# Reviewing an antibody Fv against the exodeoxyribonuclease 7 small subunit

The most distinctive residue of this site is the methionine that begins the target chain, which both antibody chains touch in the starting model. The target is the exodeoxyribonuclease 7 small subunit from Clostridiaceae, or possibly one domain of it.

Target sequence: MNLKLQSNDSFEVAIKKLEEIVMLLDEGKLTLDETLTLYEEGIRIYRYCNRKLDNAEQKISLMMNENKVPFDFAESDDFKGE

Starting Fv: VH: QVQLQESGAEVMKPGASVKISCKATGYTFTDDDTEWVKQRPGHGLEWIGEIYPEDGSTYYNEKFKGKATFTADTSSNTAYMQLSSLTSEDSAVYYCARGYMAYDYWGQGTTLTVSS VL: DIELTQSPATLSVTPGDSVSLSCRASQSVVNLLHWYQQKSHESPRLLIKYASTLESGIPSRFSGSGSGTDFTLSINSVETEDFGMYFCQQNFLGPQTFGGGTKLEIK

Co-folded model of the target and the binder:
């Protein structure tokens, strides 16, 4: 693995790269140029991961609507407790 | 015990294709990339690319695009590298390796000889 | 691609000597620089990861230092089993690359 985001990286691979970048930013004695380079790549990976999560959420919504399976649960979940 | 067991040595003719296997044991095969590395005598080590077995995503060194093709079989915990259109330049030892960033376990190497 | 230049190409020593091997990157790799040993007819073996972290099971006579572009692998009191090739490898931003290697041989 290297730290450059690839267009076909899975969410799990991209998260591993982001975690490594965050660790280097927190622990390393970085030059300004190194910090900026890592920060830029970190932001690209962060946005990529968010797009993947948004797409997964949308897919789940479509599957739930397509199945139209009713659930018996409190409409507002008023915290009535036990 | 983590182990990577590669397939045996191959002698091939120019223009043929070969498929090298790398069987993983002792770790969760789908959790880590499997790396492929070429070593020619006197030329050191060259990174060919990697496969992430969880979803089959691949990343190739540009130098090896069109030459190498990676696949993985998660039911047998085995990674494969196919080399196509073989030439004498493909004669080398080929390693598989695993590791997050550093490669802590390596296969024993597969020697490929391409001769006319 | 980030080029790694190792020097010297060959280092001839007597067992008991202490040695240093150099790896220089064409641009900063921060601390994403790893060291491997390869003995004759064997697979590479990881020695040092992240420039200075000793891999589990590696003798403490091995150590690594450096960051950015200049890295050093040091061996205190070379033993007979230490002779072989030594490679550095980086995996910062872009394709992984290896240095050309340093051969450590008996004088």
């Amino acid at each position: 693995m290297n730290l450059k985001l690839q267009s076909n990286d899975s969410f799990e691979v991209a998260i591993k790269k982001l975690e490594e970048i965050v660790m280097l930013l927190d622990e390393g004695k970085l030059t300004l140029d190194e910090t900026l380079t890592l920060y830029e790549e970190g932001i690209r990976i962060y946005r990529y991961c968010n797009r993947k999560l948004d797409n997964a959420e949308q897919k789940i919504s479509l599957m739930m609507n397509e199945n139209k399976v009713p659930f018996d649960f409190a409409e507002s979940d008023d915290f009535k407790g036990e | 015990q983590v182990q990577l067991q590669e397939s045996g040595a191959e002698v091939m003719k120019p223009g043929a294709s070969v498929k090298i296997s790398c069987k993983a044991t002792g770790y969760t095969f789908t959790d880590d990339d499997t790396e492929w590395v070429k070593q020619r005598p006197g030329h050191g080590l060259e990174w060919i690319g990697e496969i992430y077995p969880e979803d089959g995503s691949t990343y190739y060194n540009e130098k090896f695009k069109g030459k190498a093709t990676f696949t993985a079989d998660t039911s047998s915990n085995t990674a494969y590298m196919q080399l196509s259109s073989l030439t004498s330049e493909d004669s080398a030892v080929y390693y598989c390796a695993r590791g997050y960033m550093a490669y802590d376990y390596w296969g024993q190497g597969t020697t490929l000889t391409v001769s006319s | 691609d980030i080029e790694l230049t190792q020097s010297p190409a060959t280092l001839s020593v007597t067992p008991g000597d202490s040695v240093s091997l150099s790896c220089r990157a064409s641009q900063s790799v921060v601390n994403l620089l790893h060291w491997y040993q390869q003995k004759s007819h064997e697979s590479p073996r990881l020695l040092i990861k992240y420039a200075s972290t000793l891999e589990s099971g590696i003798p403490s006579r091995f150590s690594g230092s450096g960051s950015g572009t200049d890295f050093t692998l040091s061996i205190n009191s070379v033993e007979t089993e230490d002779f072989g090739m030594y490679f550095c490898q980086q995996n910062f931003l872009g394709p992984q690359t290896f240095g050309g290697g340093t051969k450590l041989e008996i004088k």

All structures and binding outcomes here are computed, and none is measured. Antibody residues carry HC for the heavy chain or LC for the light chain, and residues without a prefix belong to the target. Numbering runs sequentially along each chain shown.

In the starting model, CDR-L3 lies along the target's opening loop, from M1 to K4. CDR-H2 meets Q6, N8, S10 and V13, while CDR-H3 reaches from M1 to the helical residues K16 and E20. CDR-L1 rests against L3, L30 and E34.

## Trial 1: LC S28→K

LC S28, in CDR-L1, lies against E34 and hydrogen-bonds to it. Once LC S28→K is made, the predicted interaction with the target is severely undermined.

The lysine forms a salt bridge with D33 instead. Some contacts appear elsewhere, but LC F92 and LC L93 stop packing against L3, and LC L93 also leaves E41. The new charge pair probably cannot repay this disturbance, and the starting design remains the running best.

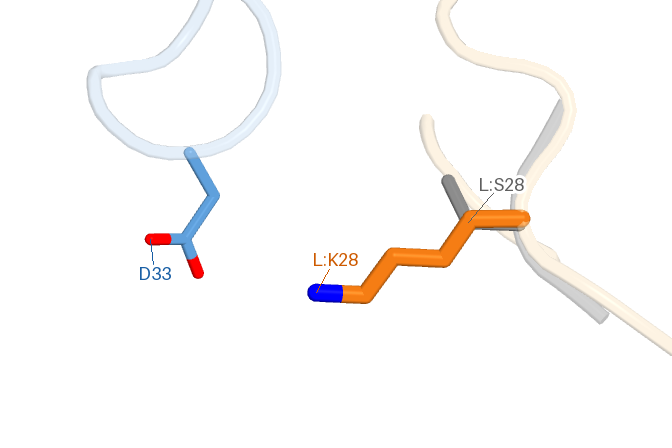
LC S28→K near target D33, with the old binder laid onto the new pose, the old side chain gray, the new one orange and target residues blue. Throughout, dashed lines are the polar contacts of just the one model drawn; only those that persist from model to model count as bonds in the text.

## Trial 2: LC N31→R

LC N31, also in CDR-L1, only grazes L24. The LC N31→R variant's modelled grip on the target is looser than before.

Arginine reaches L30, but the hydrogen bond from LC S28 to E34 disappears, as does the backbone bond between LC F92 and L3. Making room for the long side chain may pull the light chain away from more useful contacts.

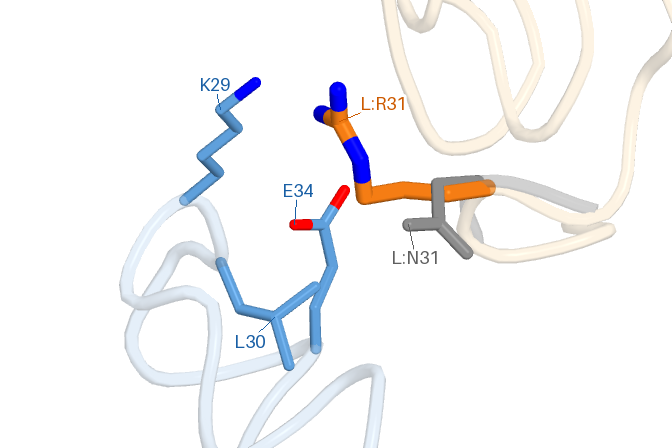
LC N31→R with target K29, L30 and E34, the old binder laid onto the new pose.

## Trial 3: LC F92→Y

LC F92, in CDR-L3, pairs its backbone with that of L3 and sets its ring against L3 and L38. The LC F92→Y variant is compared with the running best, and its predicted binding is judged better.

Tyrosine makes the same contacts, so they do not explain the gain. Its hydroxyl may simply suit the polar surroundings of these leucines. The replacement is carried forward.

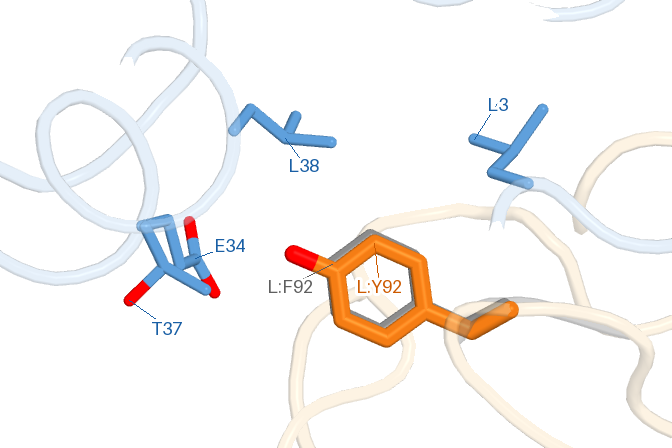
LC F92→Y with target L3, E34, T37 and L38.

## Trial 4: LC N91→Y

Next door in CDR-L3, LC N91 hydrogen-bonds to the M1 backbone and sits against N2. Swapping in LC N91→Y is expected to leave the Fv a far weaker binder of the target.

The variant cannot be placed reliably on the target, so its contacts are unknown. A plausible cause is that the ring is too bulky for the space beside M1 and N2.

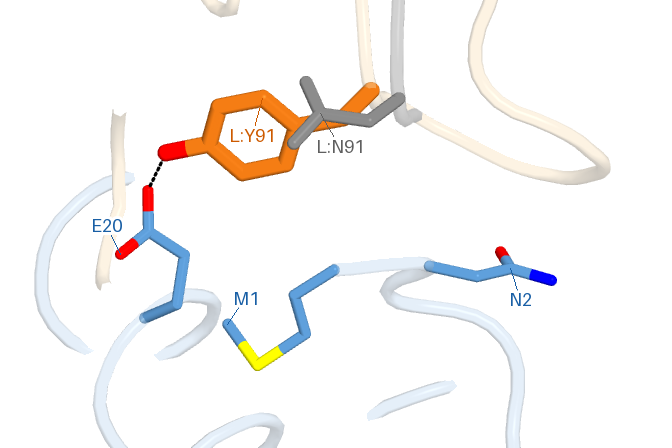
LC N91→Y with target M1, N2 and E20.

## Trial 5: HC Y100→M

HC Y100, in CDR-H3, presses on M1 and K16 and hydrogen-bonds to the K16 backbone. The prediction for HC Y100→M, in summary: an improvement.

Methionine still touches both residues. The bond to K16 goes, but the backbone of HC M100 now pairs with that of M1, and HC D33 also gains a bond to the M1 backbone. A flexible hydrophobic side chain may let the target's terminus settle better, outweighing the loss of HC D31's bond to K16 and HC M101's contact with L3. The replacement joins the running best.

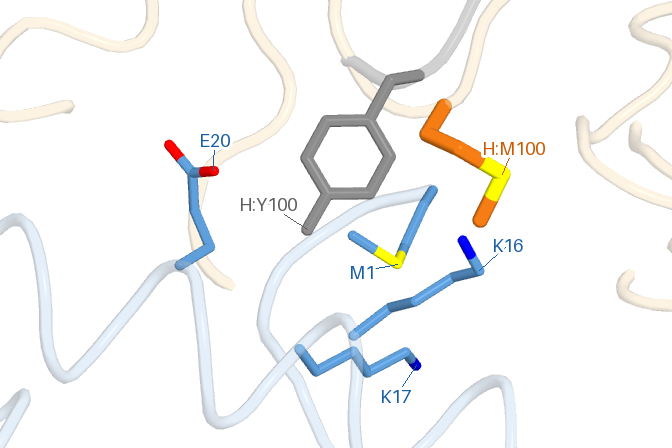
HC Y100→M with target M1, K16, K17 and E20.

## Trial 6: LC Y92→S

In the running best, LC Y92 covers L38 and shares a backbone hydrogen bond with L3. Where LC Y92→S is made, the binder's computed affinity falls steeply.

Serine keeps the backbone bond but does not pack against L38, and LC V30 comes away from L30. The likely lesson is that this position needs to bury hydrophobic surface as well as pair backbones.

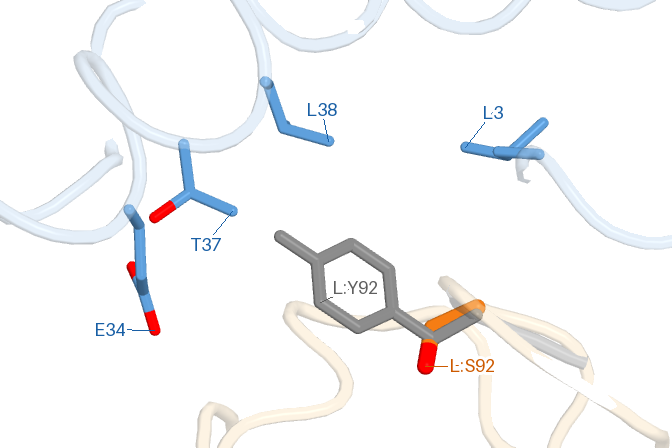
LC Y92→S with target L3, E34, T37 and L38.

## Trial 7: LC Q96→D

LC Q96, late in CDR-L3, hydrogen-bonds to N2. Once LC Q96→D is made, the modelled interaction with the target is undermined.

Aspartate scarcely reaches N2, although LC Y92 picks up contact with L3. The new side chain is shorter, cannot donate a hydrogen bond, and adds negative charge to an already acidic part of the antibody. Any of these could contribute.

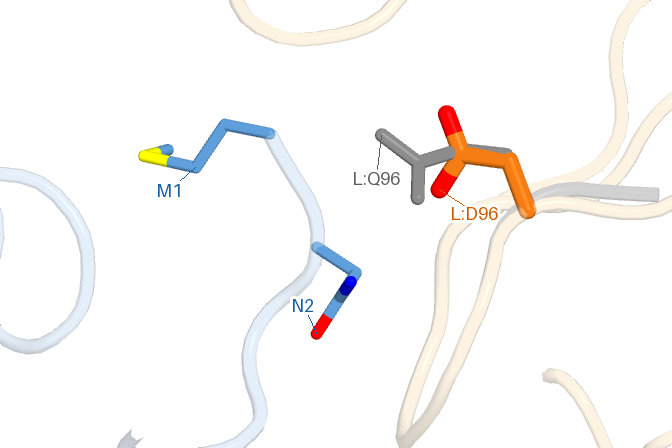
LC Q96→D with target M1 and N2.

## Trial 8: LC S28→E

LC S28 still rests on E34 and hydrogen-bonds to it. The LC S28→E variant's predicted grip on the target is looser than before.

Glutamate finds no lasting partner on the target, and LC V30 loses L30. Repulsion from E34 is plausible, but lysine also fares badly here, so losing serine's close fit is the more general explanation.

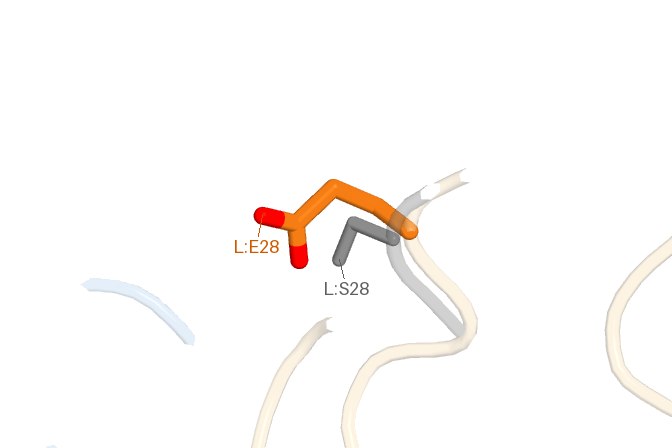
LC S28→E with the old binder laid onto the new pose and no target residue near enough to draw.

## Trial 9: LC S28→D

This replacement puts a shorter acid in place of the same serine, the partner of E34. The LC S28→D variant is weighed against the running best, and its computed binding is judged worse.

Aspartate likewise makes no stable contact, and the shifts elsewhere match those seen with glutamate. Since shortening the acid does not restore the contact, the position appears to prefer a small, uncharged hydrogen-bond donor.

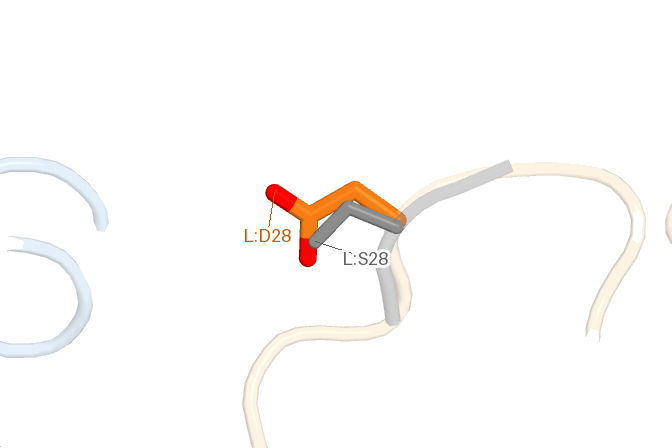
LC S28→D with the old binder laid onto the new pose and no target residue within drawing range.

## Trial 10: LC Y92→A

LC Y92 offers its ring to L38 and its backbone to L3. Swapping in LC Y92→A is predicted to leave the Fv a much weaker binder.

As with serine, the backbone bond survives, while the L38 contact and LC V30's contact with L30 are lost. Small polar and small nonpolar side chains suffer alike, which points to the missing ring as the cause.

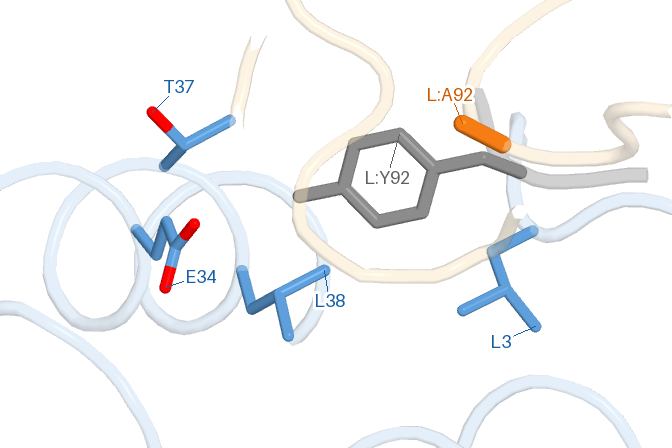
LC Y92→A with target L3, E34, T37 and L38.

## Trial 11: LC G94→E

LC G94, in CDR-L3, hydrogen-bonds to N2 through its backbone. In summary, LC G94→E is a predicted setback.

Glutamate lies against Q6 and bonds to it, but the bond to N2 is gone and LC S28 separates from E34. Glycine may permit a loop shape or a close approach that a larger residue disturbs.

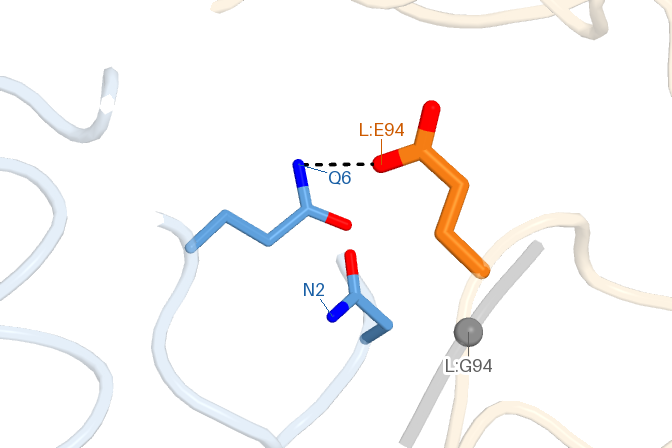
LC G94→E with target N2 and Q6, the old binder laid onto the new pose.

## Trial 12: HC E50→R + LC G94→R + LC Q96→N

HC E50, in CDR-H2, hydrogen-bonds to the M1 backbone, while LC G94 and LC Q96 bond to N2. Where HC E50→R + LC G94→R + LC Q96→N is made, the binder's expected affinity drops sharply.

No dependable model of the complex emerges. The arginines may crowd the target's terminus, and asparagine may fall short of N2, but the blame cannot be assigned to any single replacement.

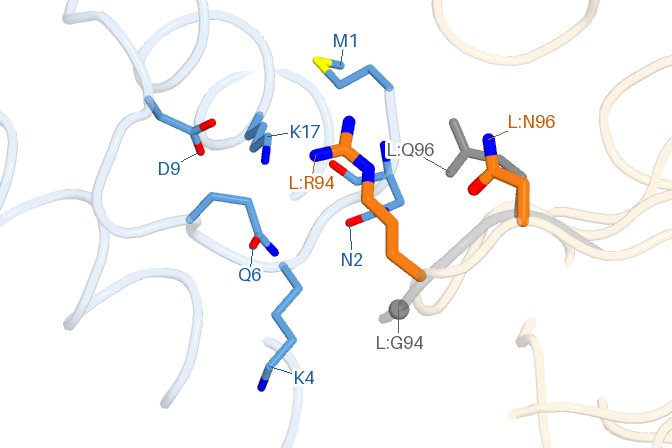
LC G94→R + LC Q96→N with target M1, N2, K4, Q6, D9 and K17, the variant laid onto the earlier design's pose.

## Trial 13: HC D55→S + HC T58→D + LC N91→Q

In CDR-H2, HC D55 hydrogen-bonds to S10 while sitting near the like-charged E12, and the backbone of HC T58 bonds to N8. LC N91 bonds to the M1 backbone and touches N2. Once HC D55→S + HC T58→D + LC N91→Q is made, the predicted interaction with the target is strengthened.

HC S55 only brushes S10 but no longer places a charge beside E12. HC D58 keeps the backbone bond to N8 and adds a side-chain bond. LC Q91 retains the bond to M1 without packing against N2. Elsewhere, HC S57 gains a bond to the N8 backbone, LC Q96 gains one to the M1 backbone, and LC V30 reaches L24.

Less repulsion and fuller hydrogen bonding probably both help, though the credit belongs to the set. All three replacements are carried forward.

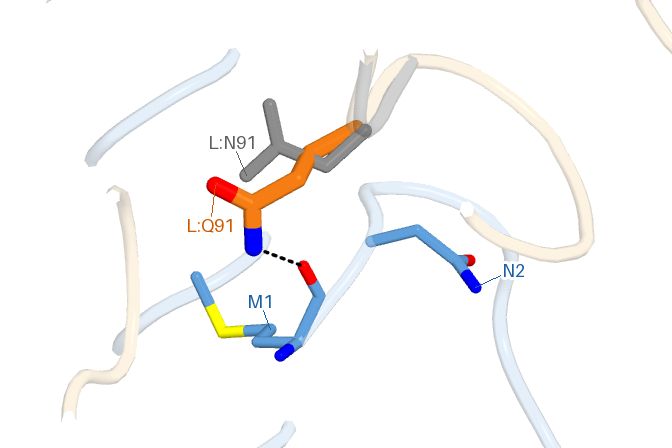
LC N91→Q with target M1 and N2.

## Trial 14: HC S57→F

HC S57, in CDR-H2, now hydrogen-bonds to the N8 backbone. The HC S57→F variant's computed grip on the target is looser than before.

Phenylalanine leans on N8 and D9, but the serine's bond and the backbone bond from HC D58 to N8 both vanish. This polar stretch of loop seems to reward hydrogen bonds more than hydrophobic cover.

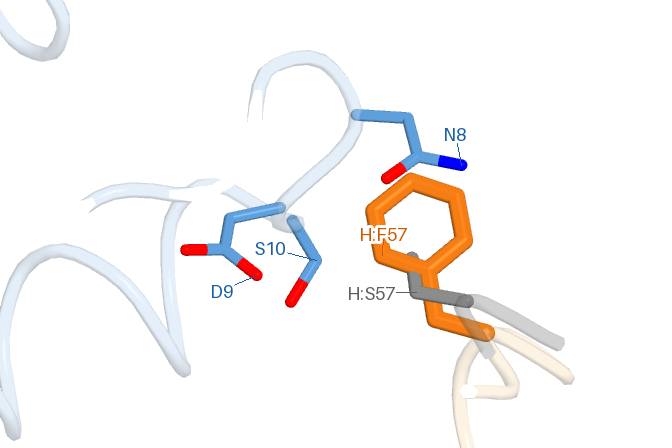
HC S57→F with target N8, D9 and S10.

## Trial 15: LC L93→V

LC L93, in CDR-L3, spans L3, K4 and E41. The LC L93→V variant is set against the running best, and its modelled binding is judged worse.

Valine touches only K4. Other light-chain contacts appear, but the bonds to N8 from HC S57 and the HC D58 backbone are lost, as is LC S28's bond to E34. Leucine's extra reach is probably what bridges the opening loop and the helix carrying E41.

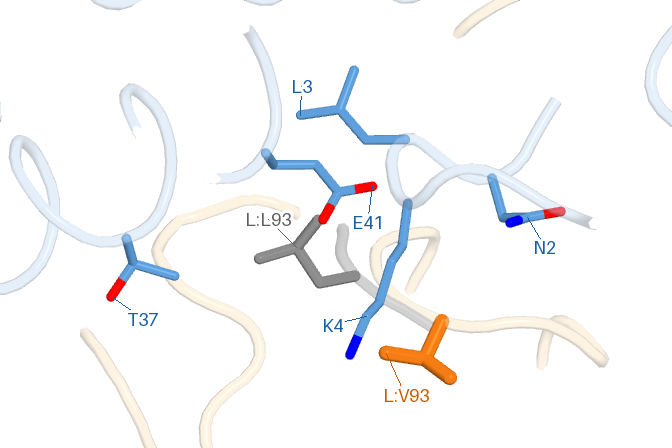
LC L93→V with target N2, L3, K4, T37 and E41.

## Trial 16: HC E50→I

HC E50 hydrogen-bonds to the M1 backbone from the base of CDR-H2. Swapping in HC E50→I is expected to leave the Fv about as good a binder as before.

Isoleucine packs against M1 instead, and small gains and losses occur elsewhere. Hydrophobic contact apparently makes up for the lost bond. The running best keeps HC E50.

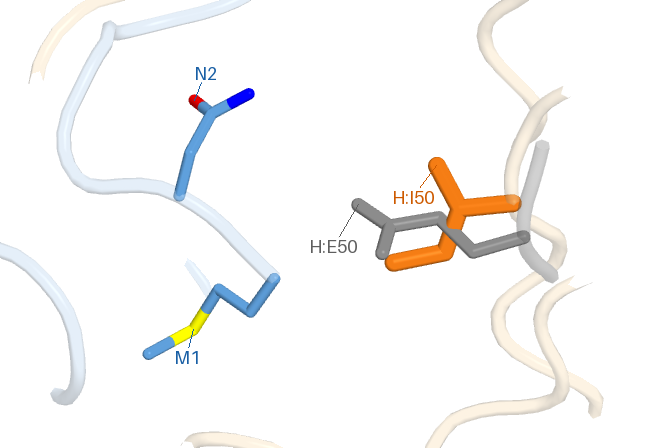
HC E50→I with target M1 and N2.

## Trial 17: HC S55→D + HC D58→A + LC Q91→N

HC S55 skims S10, HC D58 bonds to N8 through backbone and side chain, and LC Q91 bonds to the M1 backbone. The prediction for HC S55→D + HC D58→A + LC Q91→N, in summary: a setback.

HC D55 regains the bond to S10 along with its closeness to E12. HC A58 keeps only the backbone bond to N8, and LC N91 again touches N2 while bonding to M1. The contacts that HC S57, LC V30 and LC Q96 gain in trial 13 disappear. This supports the value of that earlier set without showing which member matters most.

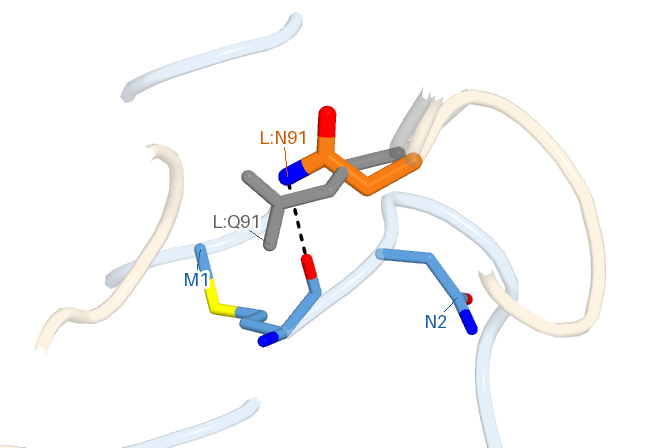
LC Q91→N with target M1 and N2.

## The overall best design

The overall best is the design from trial 13, which carries HC D55→S + HC T58→D + HC Y100→M + LC N91→Q + LC F92→Y. It is predicted to bind far better than the starting Fv, and its interface is modelled with confidence.

Final Fv: VH: QVQLQESGAEVMKPGASVKISCKATGYTFTDDDTEWVKQRPGHGLEWIGEIYPESGSDYYNEKFKGKATFTADTSSNTAYMQLSSLTSEDSAVYYCARGMMAYDYWGQGTTLTVSS VL: DIELTQSPATLSVTPGDSVSLSCRASQSVVNLLHWYQQKSHESPRLLIKYASTLESGIPSRFSGSGSGTDFTLSINSVETEDFGMYFCQQQYLGPQTFGGGTKLEIK

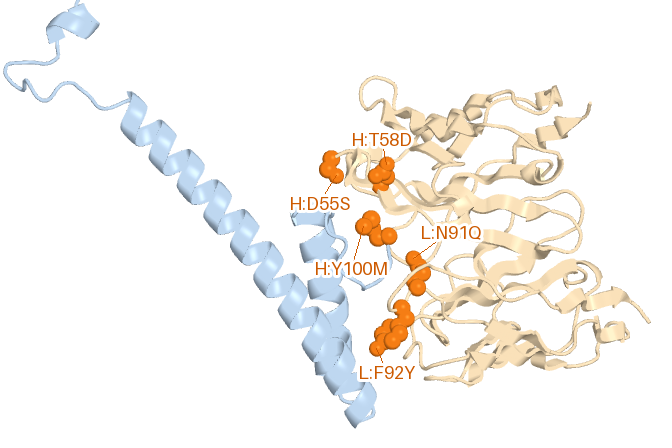
The whole final complex, with the target pale blue, the binder pale orange and the side chains that differ from the start as orange spheres.

## What this target wants from a binder

The predictions favor a close, hydrogen-bonded fit around M1 and N2. HC D33, HC E35, HC E50, LC Q91 and LC Q96 bond to the M1 backbone, while LC G94 and LC Q96 hold N2. Flexible methionine is preferred to tyrosine at HC 100, and HC 50 accepts either glutamate or isoleucine.

Beside the terminus, they favor substantial hydrophobic side chains: an aromatic ring at LC 92 over L38, with tyrosine the best tried, and leucine at LC 93 reaching L3, K4 and E41. At the polar edges they favor serine, at LC 28 for E34 and at HC 57 for N8. Serine at HC 55, aspartate at HC 58 and glutamine at LC 91 are supported as a group.

The predictions argue against either charge at LC 28, shrinking LC 92 or LC 93, and aspartate at LC 96. They also disfavor the larger side chains tried at LC 31, LC 94 and HC 57, and a ring at LC 91. In these models, a new contact seldom pays for disturbing the hydrogen bonds along the target's opening loop.